Engineer: Which surface does this minibinder cover on its target, a bacterial type I site-specific deoxyribonuclease?

The target sequence is: MELHLVRLGYPYLSLKDQHWDLETNIFSALFKTAIGKINPDLEETNIDRLLEDVKLALDNEDLGRAFHEKLTARSGIKMIDFENFNNNSLHVVTELTYQNGDEEFRLDIILLVNGMPLVFIEVKKPHNREGMLAERDRINKRFQNSKFRRFVNITQFMIFSNNMEYDDGEVQPIQGAFYASPSYQEPKLNYFREEEILNLTALLKPLSDETELNVLKDNNLEVIRSNPEFITNKDPHRPTNRISTSLLSHERLAFVLRYALAYVFETDGLQKHIMRYPQLFATKAIERKLNDRGRKVIIWPHAGQRQNCARLL

The starting binder is: SDPNVIVLAQLELTPREKAILRPMAEDEGFDTTGYEIVVYLVHNPKDGRDYVSAYLRVGDDLELILRLLVE

Computed backbone of the complex, before any changes:
């Protein structure tokens, strides 16, 4: 899994020589360097102040709404360069510990954007369908724990996969690769189906034997290189790698972070929604068709209501 | 929400583009059987703004399934 993310343009970062804030998982040095790069006129004291403001925003009980507003702001200090995504500092890390006081947990695979842990991925062995439900329930308990508020708020979305094809049987939705947004209630696991023809040659960089070996050594997995399961798990068409390409390629991650997340007050309180794949592709298709006429649309996240209007006025 | 818009153009959809929009309508609970999918560029004189609106159509009946504001 993490090797596929390296091919997508997320260099592997070994934790052995890194320092990060245990209560936010922000890699402060990476953050400050990246912010300075994408805001070249910004002084160091302003970057330090931004980091303090980010930590305060992460302490709200709002599923990260205040943080997301800072993350995607169109004016002021850019936290992400959405126009030229390659200007951002991008990494993948594994086995990252979150800790607040005497409580802690560890995540399998995390994407860093400018030192911020915005997406996590949890992978389970094939055919372990109860493992998918148990993982959902474990993550839900973490989202309900106020000591983990900053973890909830900084996480934009997450991927859960047992590397099996989605079973469209009504009684077995737990098999497959899914994506979800944080929730104070049970997370809604969304199936993703790619509707565009992706150019994998352009999206997936070659992986050198040296890079592969270094990642495996750092994870004590060197011996699996000749294992048939390892070779199969590198296949870009397998479910885990397929959803990762669809959601975590640079253009797609930029779209999801900027446009596919919505905060809505409902009868059960504040909810964070992530755009389901049919609406995502319908929106992109209409946007492209209109762009052929020299017009642009304003994309507002919408929480799947009847009428399905993009948020208008 | 809709009935008094001025159709400025119909955006011609390929069969593939229609195939992308149909699952979106079904995900929102519409039965698309027997309907055609059409997309119009429209002007709303009430607010003075342009929209792209997608509909399910059969005969003269239109059911709005998606609307996006045009810049």

Analyst: Mainly a helical face running from Y277 to R293, plus neighboring loops. The binder's first helix lies across target P278, F281 and A282, while its last strand and tail pair backbones with target K296 and I298. Residues numbered up to 71 here are the binder's, and higher ones the target's. All structures and outcomes are computed predictions, untested by experiment.

Engineer: Does the M24F/R67E mutant still hold onto the target as well as before?

Analyst: Yes, just as well, by prediction. In the binder's helix, F24 covers P278, Q279 and A282 as methionine did. On the last strand, E67 gains a salt bridge to R311 without evident benefit. The start remains the running best.

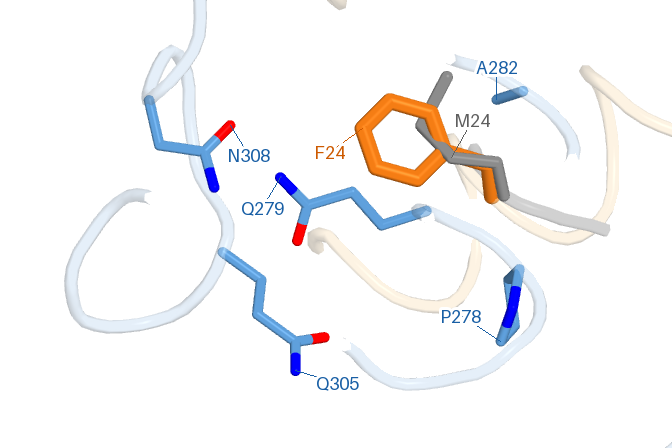
M24F near target P278, Q279 and A282, with the old side chain gray, the new one orange and target residues blue. Here and below, any dashes link polar atoms that lie close in one sampled model; only those that persist from model to model count as bonds in the text.

Engineer: Is the binder worse after L11A/E71R than the running best?

Analyst: Yes, it is predicted to bind far worse, and no reliable pose emerges. Loop residue L11 lay against K289 and R293, and E71 against K296 and I298. Lost packing or repulsion between arginine and K296 could be responsible.

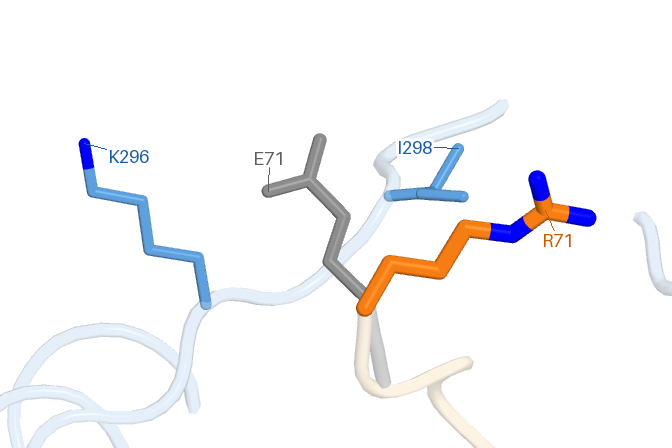
E71R laid onto the earlier pose, beside target K296 and I298.

Engineer: Is V70D/E71Y likely to make the binder stickier?

Analyst: No, it is predicted to be far less sticky, with no dependable placement. In the tail, V70 rested on L290 and R295, so aspartate may put charge against a nonpolar leucine. Tyrosine could also disturb the backbone pairing with K296.

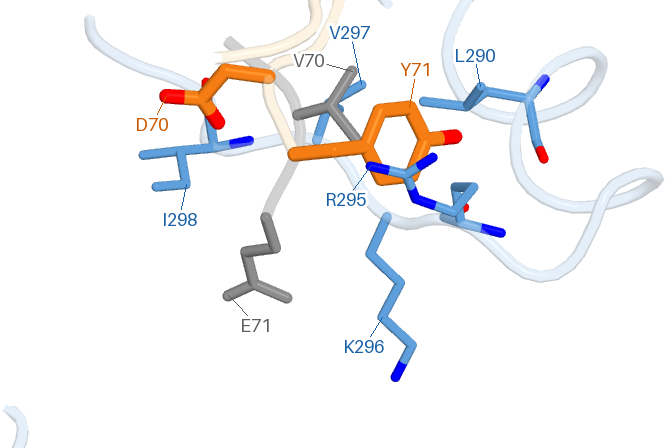
V70D/E71Y laid onto the earlier pose, near target L290, R295 and K296.

Engineer: Does R49E/L66F reduce affinity?

Analyst: No, predicted affinity stays about as is. On the last strand, F66 covers A282 and I286 like leucine, suggesting room for a larger hydrophobic group. Position 49, on the third strand, gives up only a glancing contact with L313.

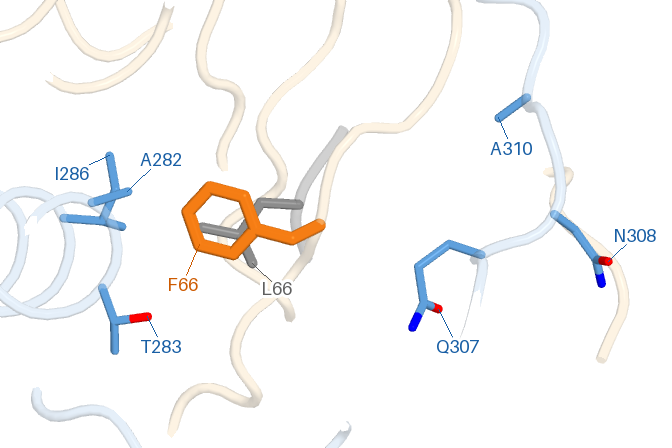
L66F near target A282, T283 and I286.

Engineer: Before I put L11M/L69D on the order sheet, does it hurt binding?

Analyst: Yes, predicted binding suffers greatly, and the pose becomes uncertain. L69 paired backbones with I298 and packed against it. Aspartate suits both strands and nonpolar neighbors poorly, though methionine in the loop beside K289 may share the blame.

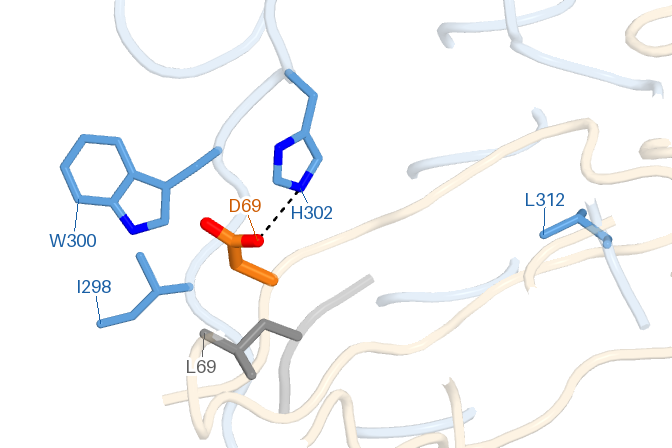
L69D near target I298 and W300.

Engineer: In what direction, if any, would M24F/V52A move binding?

Analyst: Sharply upward in the predictions, making this the running best. F24 keeps methionine's contacts. On the third strand, A52 retains L290 but leaves I286, while binder V39 reaches I286, L11 reaches L290, and E71's backbone bonds to R295. Alanine may let the binder settle closer. M24F changed little alongside R67E, which points toward V52A without isolating it.

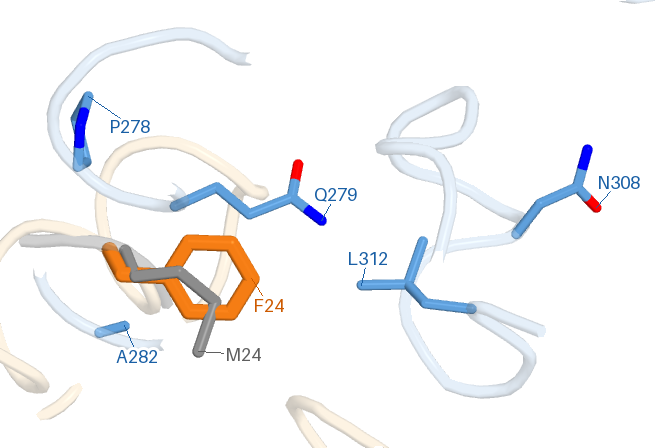
M24F near target P278, Q279 and A282.

Engineer: Does the F24G/D27Q mutant hold on as well as that?

Analyst: No, it is expected to hold on far less well. Glycine removes the ring covering P278, Q279 and A282, merely grazes P278, and may loosen the helix. Q27 stays against R276 but lacks aspartate's salt bridge. Either loss could matter.

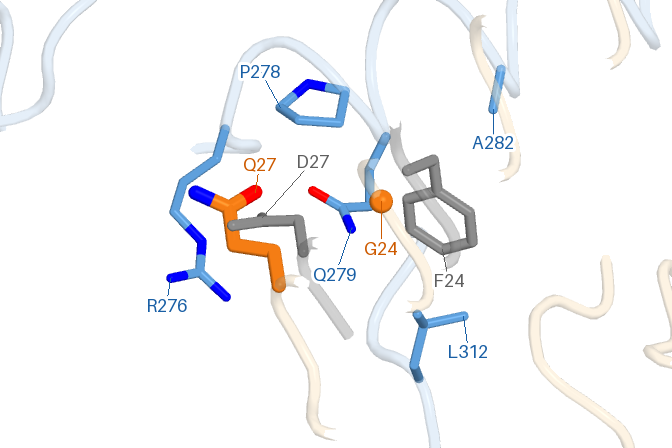
F24G/D27Q near target R276, P278 and A282.

Engineer: Is the binder worse after R49K/L66M?

Analyst: No, modelled binding is about the same. Flexible, nonpolar M66 keeps A282 and adds I286, while binder V39 loses I286, perhaps an even trade. Neither side chain at 49 steadily meets the target.

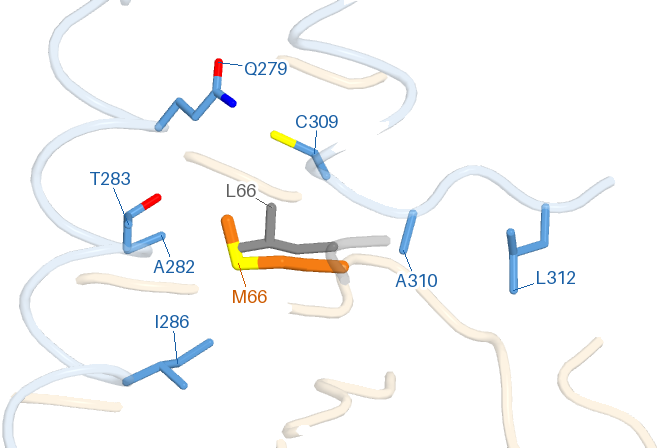
L66M near target A282 and I286.

Engineer: Is D27E/F30I likely to make it stickier?

Analyst: No, the prediction is less sticky. E27 preserves the R276 salt bridge and P278 contact, and loop position 30 has no lasting target contact before or after. The contacts don't explain this drop.

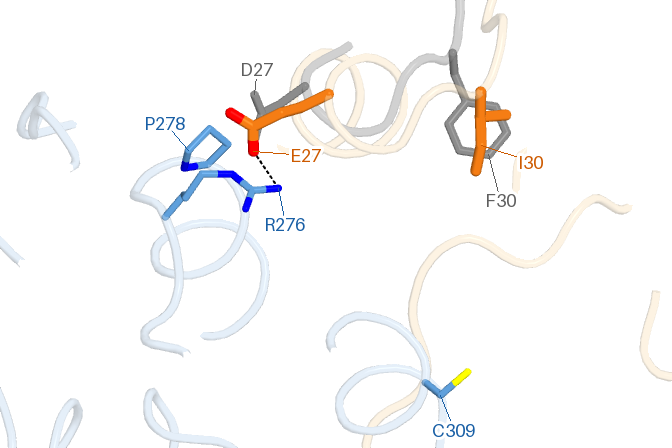
D27E/F30I with target R276 and P278.

Engineer: Does L21I/Y35K reduce affinity?

Analyst: No, computed affinity is essentially unchanged. In the helix, I21 meets A282 as leucine did, consistent with their similar size and chemistry. Loop position 35 has no steady target partner either way. Neither edit is kept from this mutant.

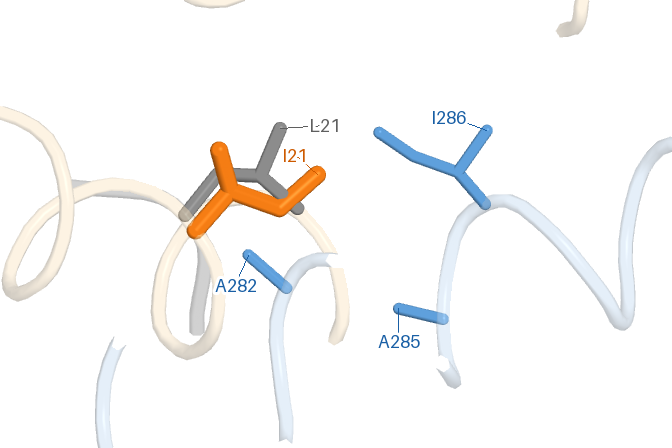
L21I near target A282, A285 and I286.

Engineer: Before I order A52M/L68V, does it hurt binding?

Analyst: Yes, predicted binding suffers badly, leaving no trustworthy pose. Methionine may crowd the spot where A52 meets L290. On the last strand, valine may be too short to replace L68 against T283, I286 and V297.

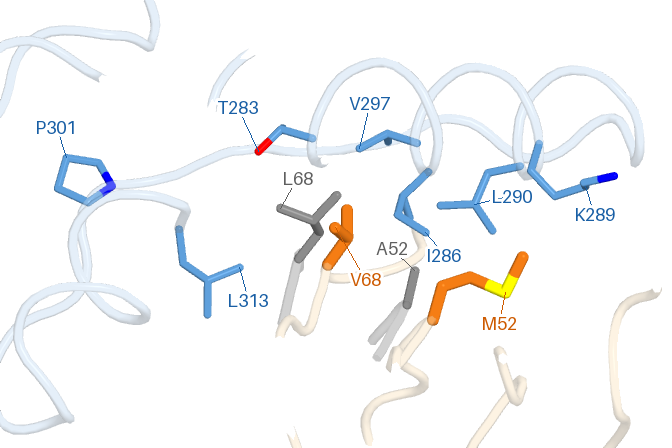
A52M/L68V near target T283, I286, L290 and V297.

Engineer: Which way, if any, would E17K/R67T move binding?

Analyst: Downward, by prediction. Helix residue E17 formed a salt bridge with K289, whereas K17 rests on A285, plausibly pushed away by the like charge. Position 67 only swaps a faint contact with L312 for one with P301, though its contribution can't be excluded.

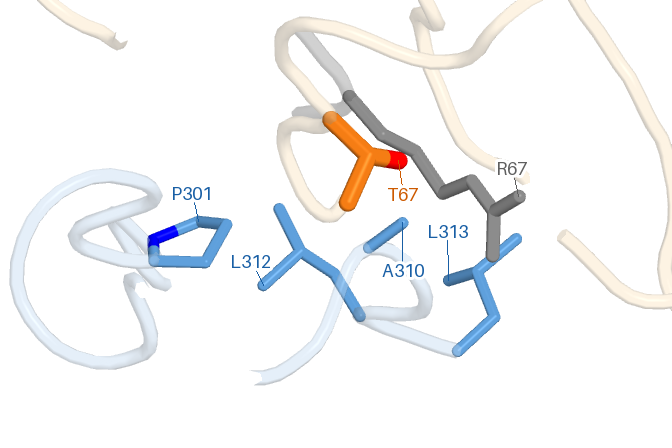
R67T near target P301 and L312.

Engineer: Does the N44D/R67E mutant still hold on as well?

Analyst: Yes, just as well, as modelled. D44, on the second strand, and E67 both form salt bridges with R306 from positions that had little contact, and binder Y51 packs there too. Exposed charge pairs may barely repay the cost of shedding water.

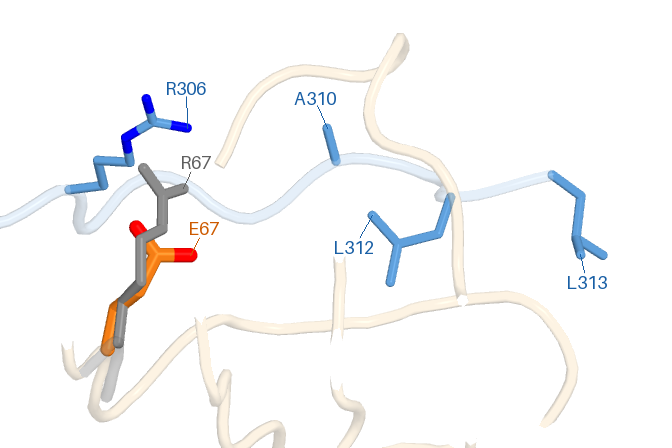
R67E near target R306 and L312.

Engineer: Is the binder worse after F30Y/R67E?

Analyst: No, it is predicted to bind about the same. Y30, like phenylalanine, finds no steady target partner, and E67 brushes N308 where arginine brushed L312. E67's changing partners across mutants suggest it is no anchor.

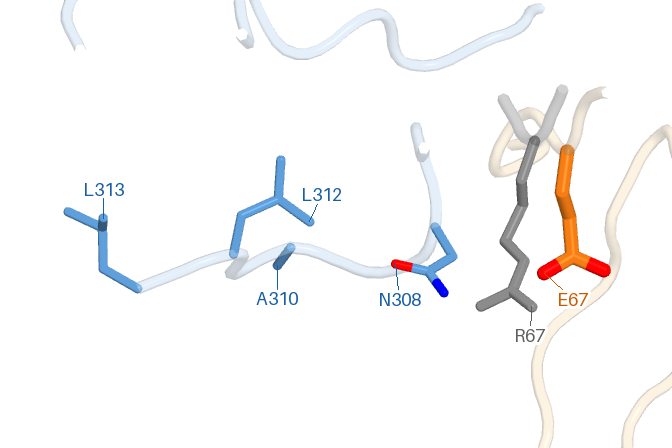
R67E near target N308 and L312.

Engineer: Is P23H/Y35K likely to make it stickier?

Analyst: Yes, it is predicted to be far stickier and becomes the running best. P23 only grazed P278, while H23 packs against Y277 and P278 and hydrogen-bonds to E195. Removing proline may also steady the helix, where E17 gains A285 and I20 gains A282. K35 lacks steady target contact and changed little alongside L21I, so histidine is the likelier cause, though it never appears alone.

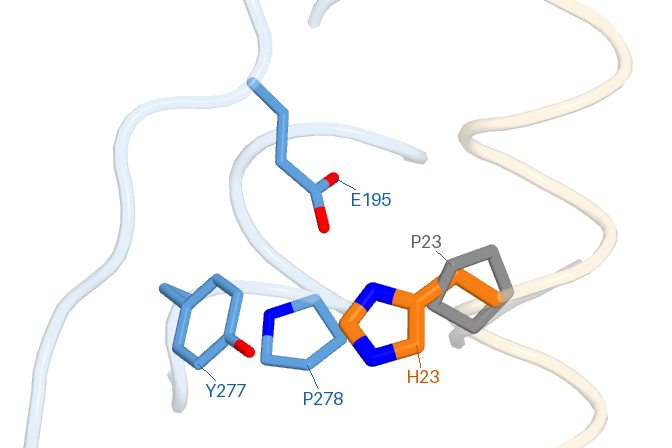
P23H near target E195, Y277 and P278.

Engineer: Does L21W/L66Y reduce affinity?

Analyst: No, expected affinity stays about level. W21 keeps A282 and I286 and hydrogen-bonds to A282's backbone. Y66 leaves those residues to bond with Q279, and binder E28 gains a salt bridge to R311. Lost packing of E17 on K289 and A52 on L290 may offset the gains.

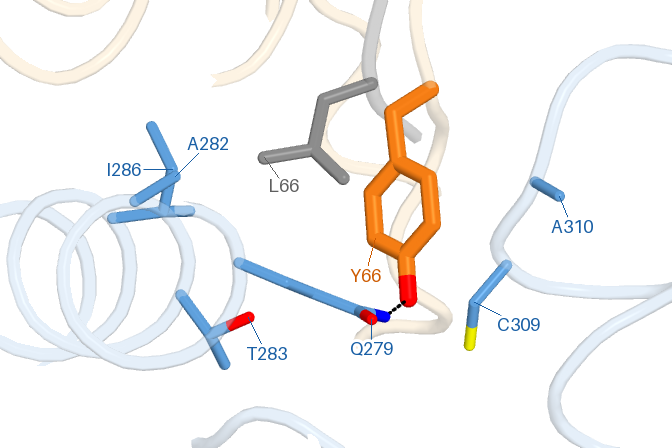
L66Y near target Q279, A282 and I286.

Engineer: Before L66I/L69Y goes on the order sheet, does it hurt binding?

Analyst: No, it is predicted to be essentially neutral. I66 trades packing on A282 and I286 for light contacts, suggesting a forgiving position. Y69 preserves leucine's backbone bond and packing with I298, as suits a residue comfortable in strands.

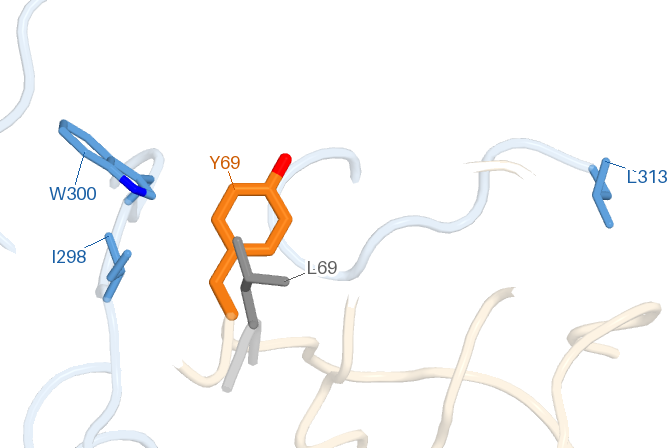
L69Y near target I298 and W300.

Engineer: Which design ranks best overall?

Analyst: The one carrying P23H/M24F/Y35K/V52A, with a confidently modelled interface and far better predicted binding than the start.

Its sequence is: SDPNVIVLAQLELTPREKAILRHFAEDEGFDTTGKEIVVYLVHNPKDGRDYASAYLRVGDDLELILRLLVE

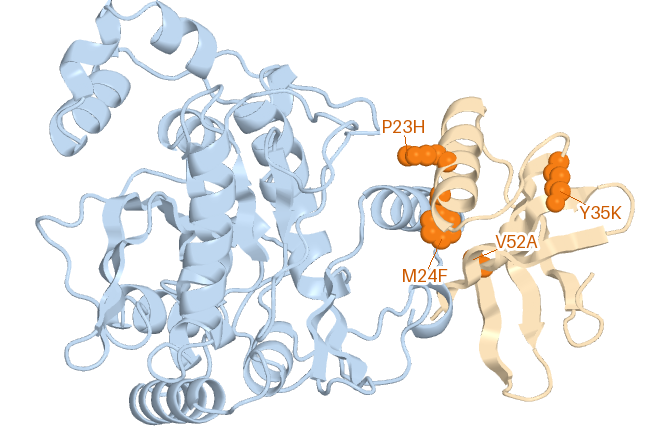
The final complex, with the target pale blue, the binder pale orange and side chains that differ from the start as orange spheres.

Engineer: What does this target want from a binder?

Analyst: The predictions favor nonpolar cover for target F281, A282, I286 and L290, supplied by binder L11, I20, L21, L68 and V70, with a small residue at 52. Around target P278, they favor a sizeable hydrophobic side chain at 24 and histidine at 23, which also reaches E195. At the edges, acidic E17, D27 and D50 meet target K289, R276 and R295. Binder 69 and 71 pair backbones with I298 and K296, with leucine or tyrosine fitting at 69. Positions 21 and 66 accept several hydrophobic or aromatic shapes, and extra salt bridges from 44 and 67 bring no evident gain.

Because the edits come in pairs, individual blame is inferred. Still, the predictions argue against shrinking 11 or 68, glycine at 24, bulk at 52, replacing D27, aspartate at 69 or 70, and positive charge at 17 or 71 beside the target's lysines.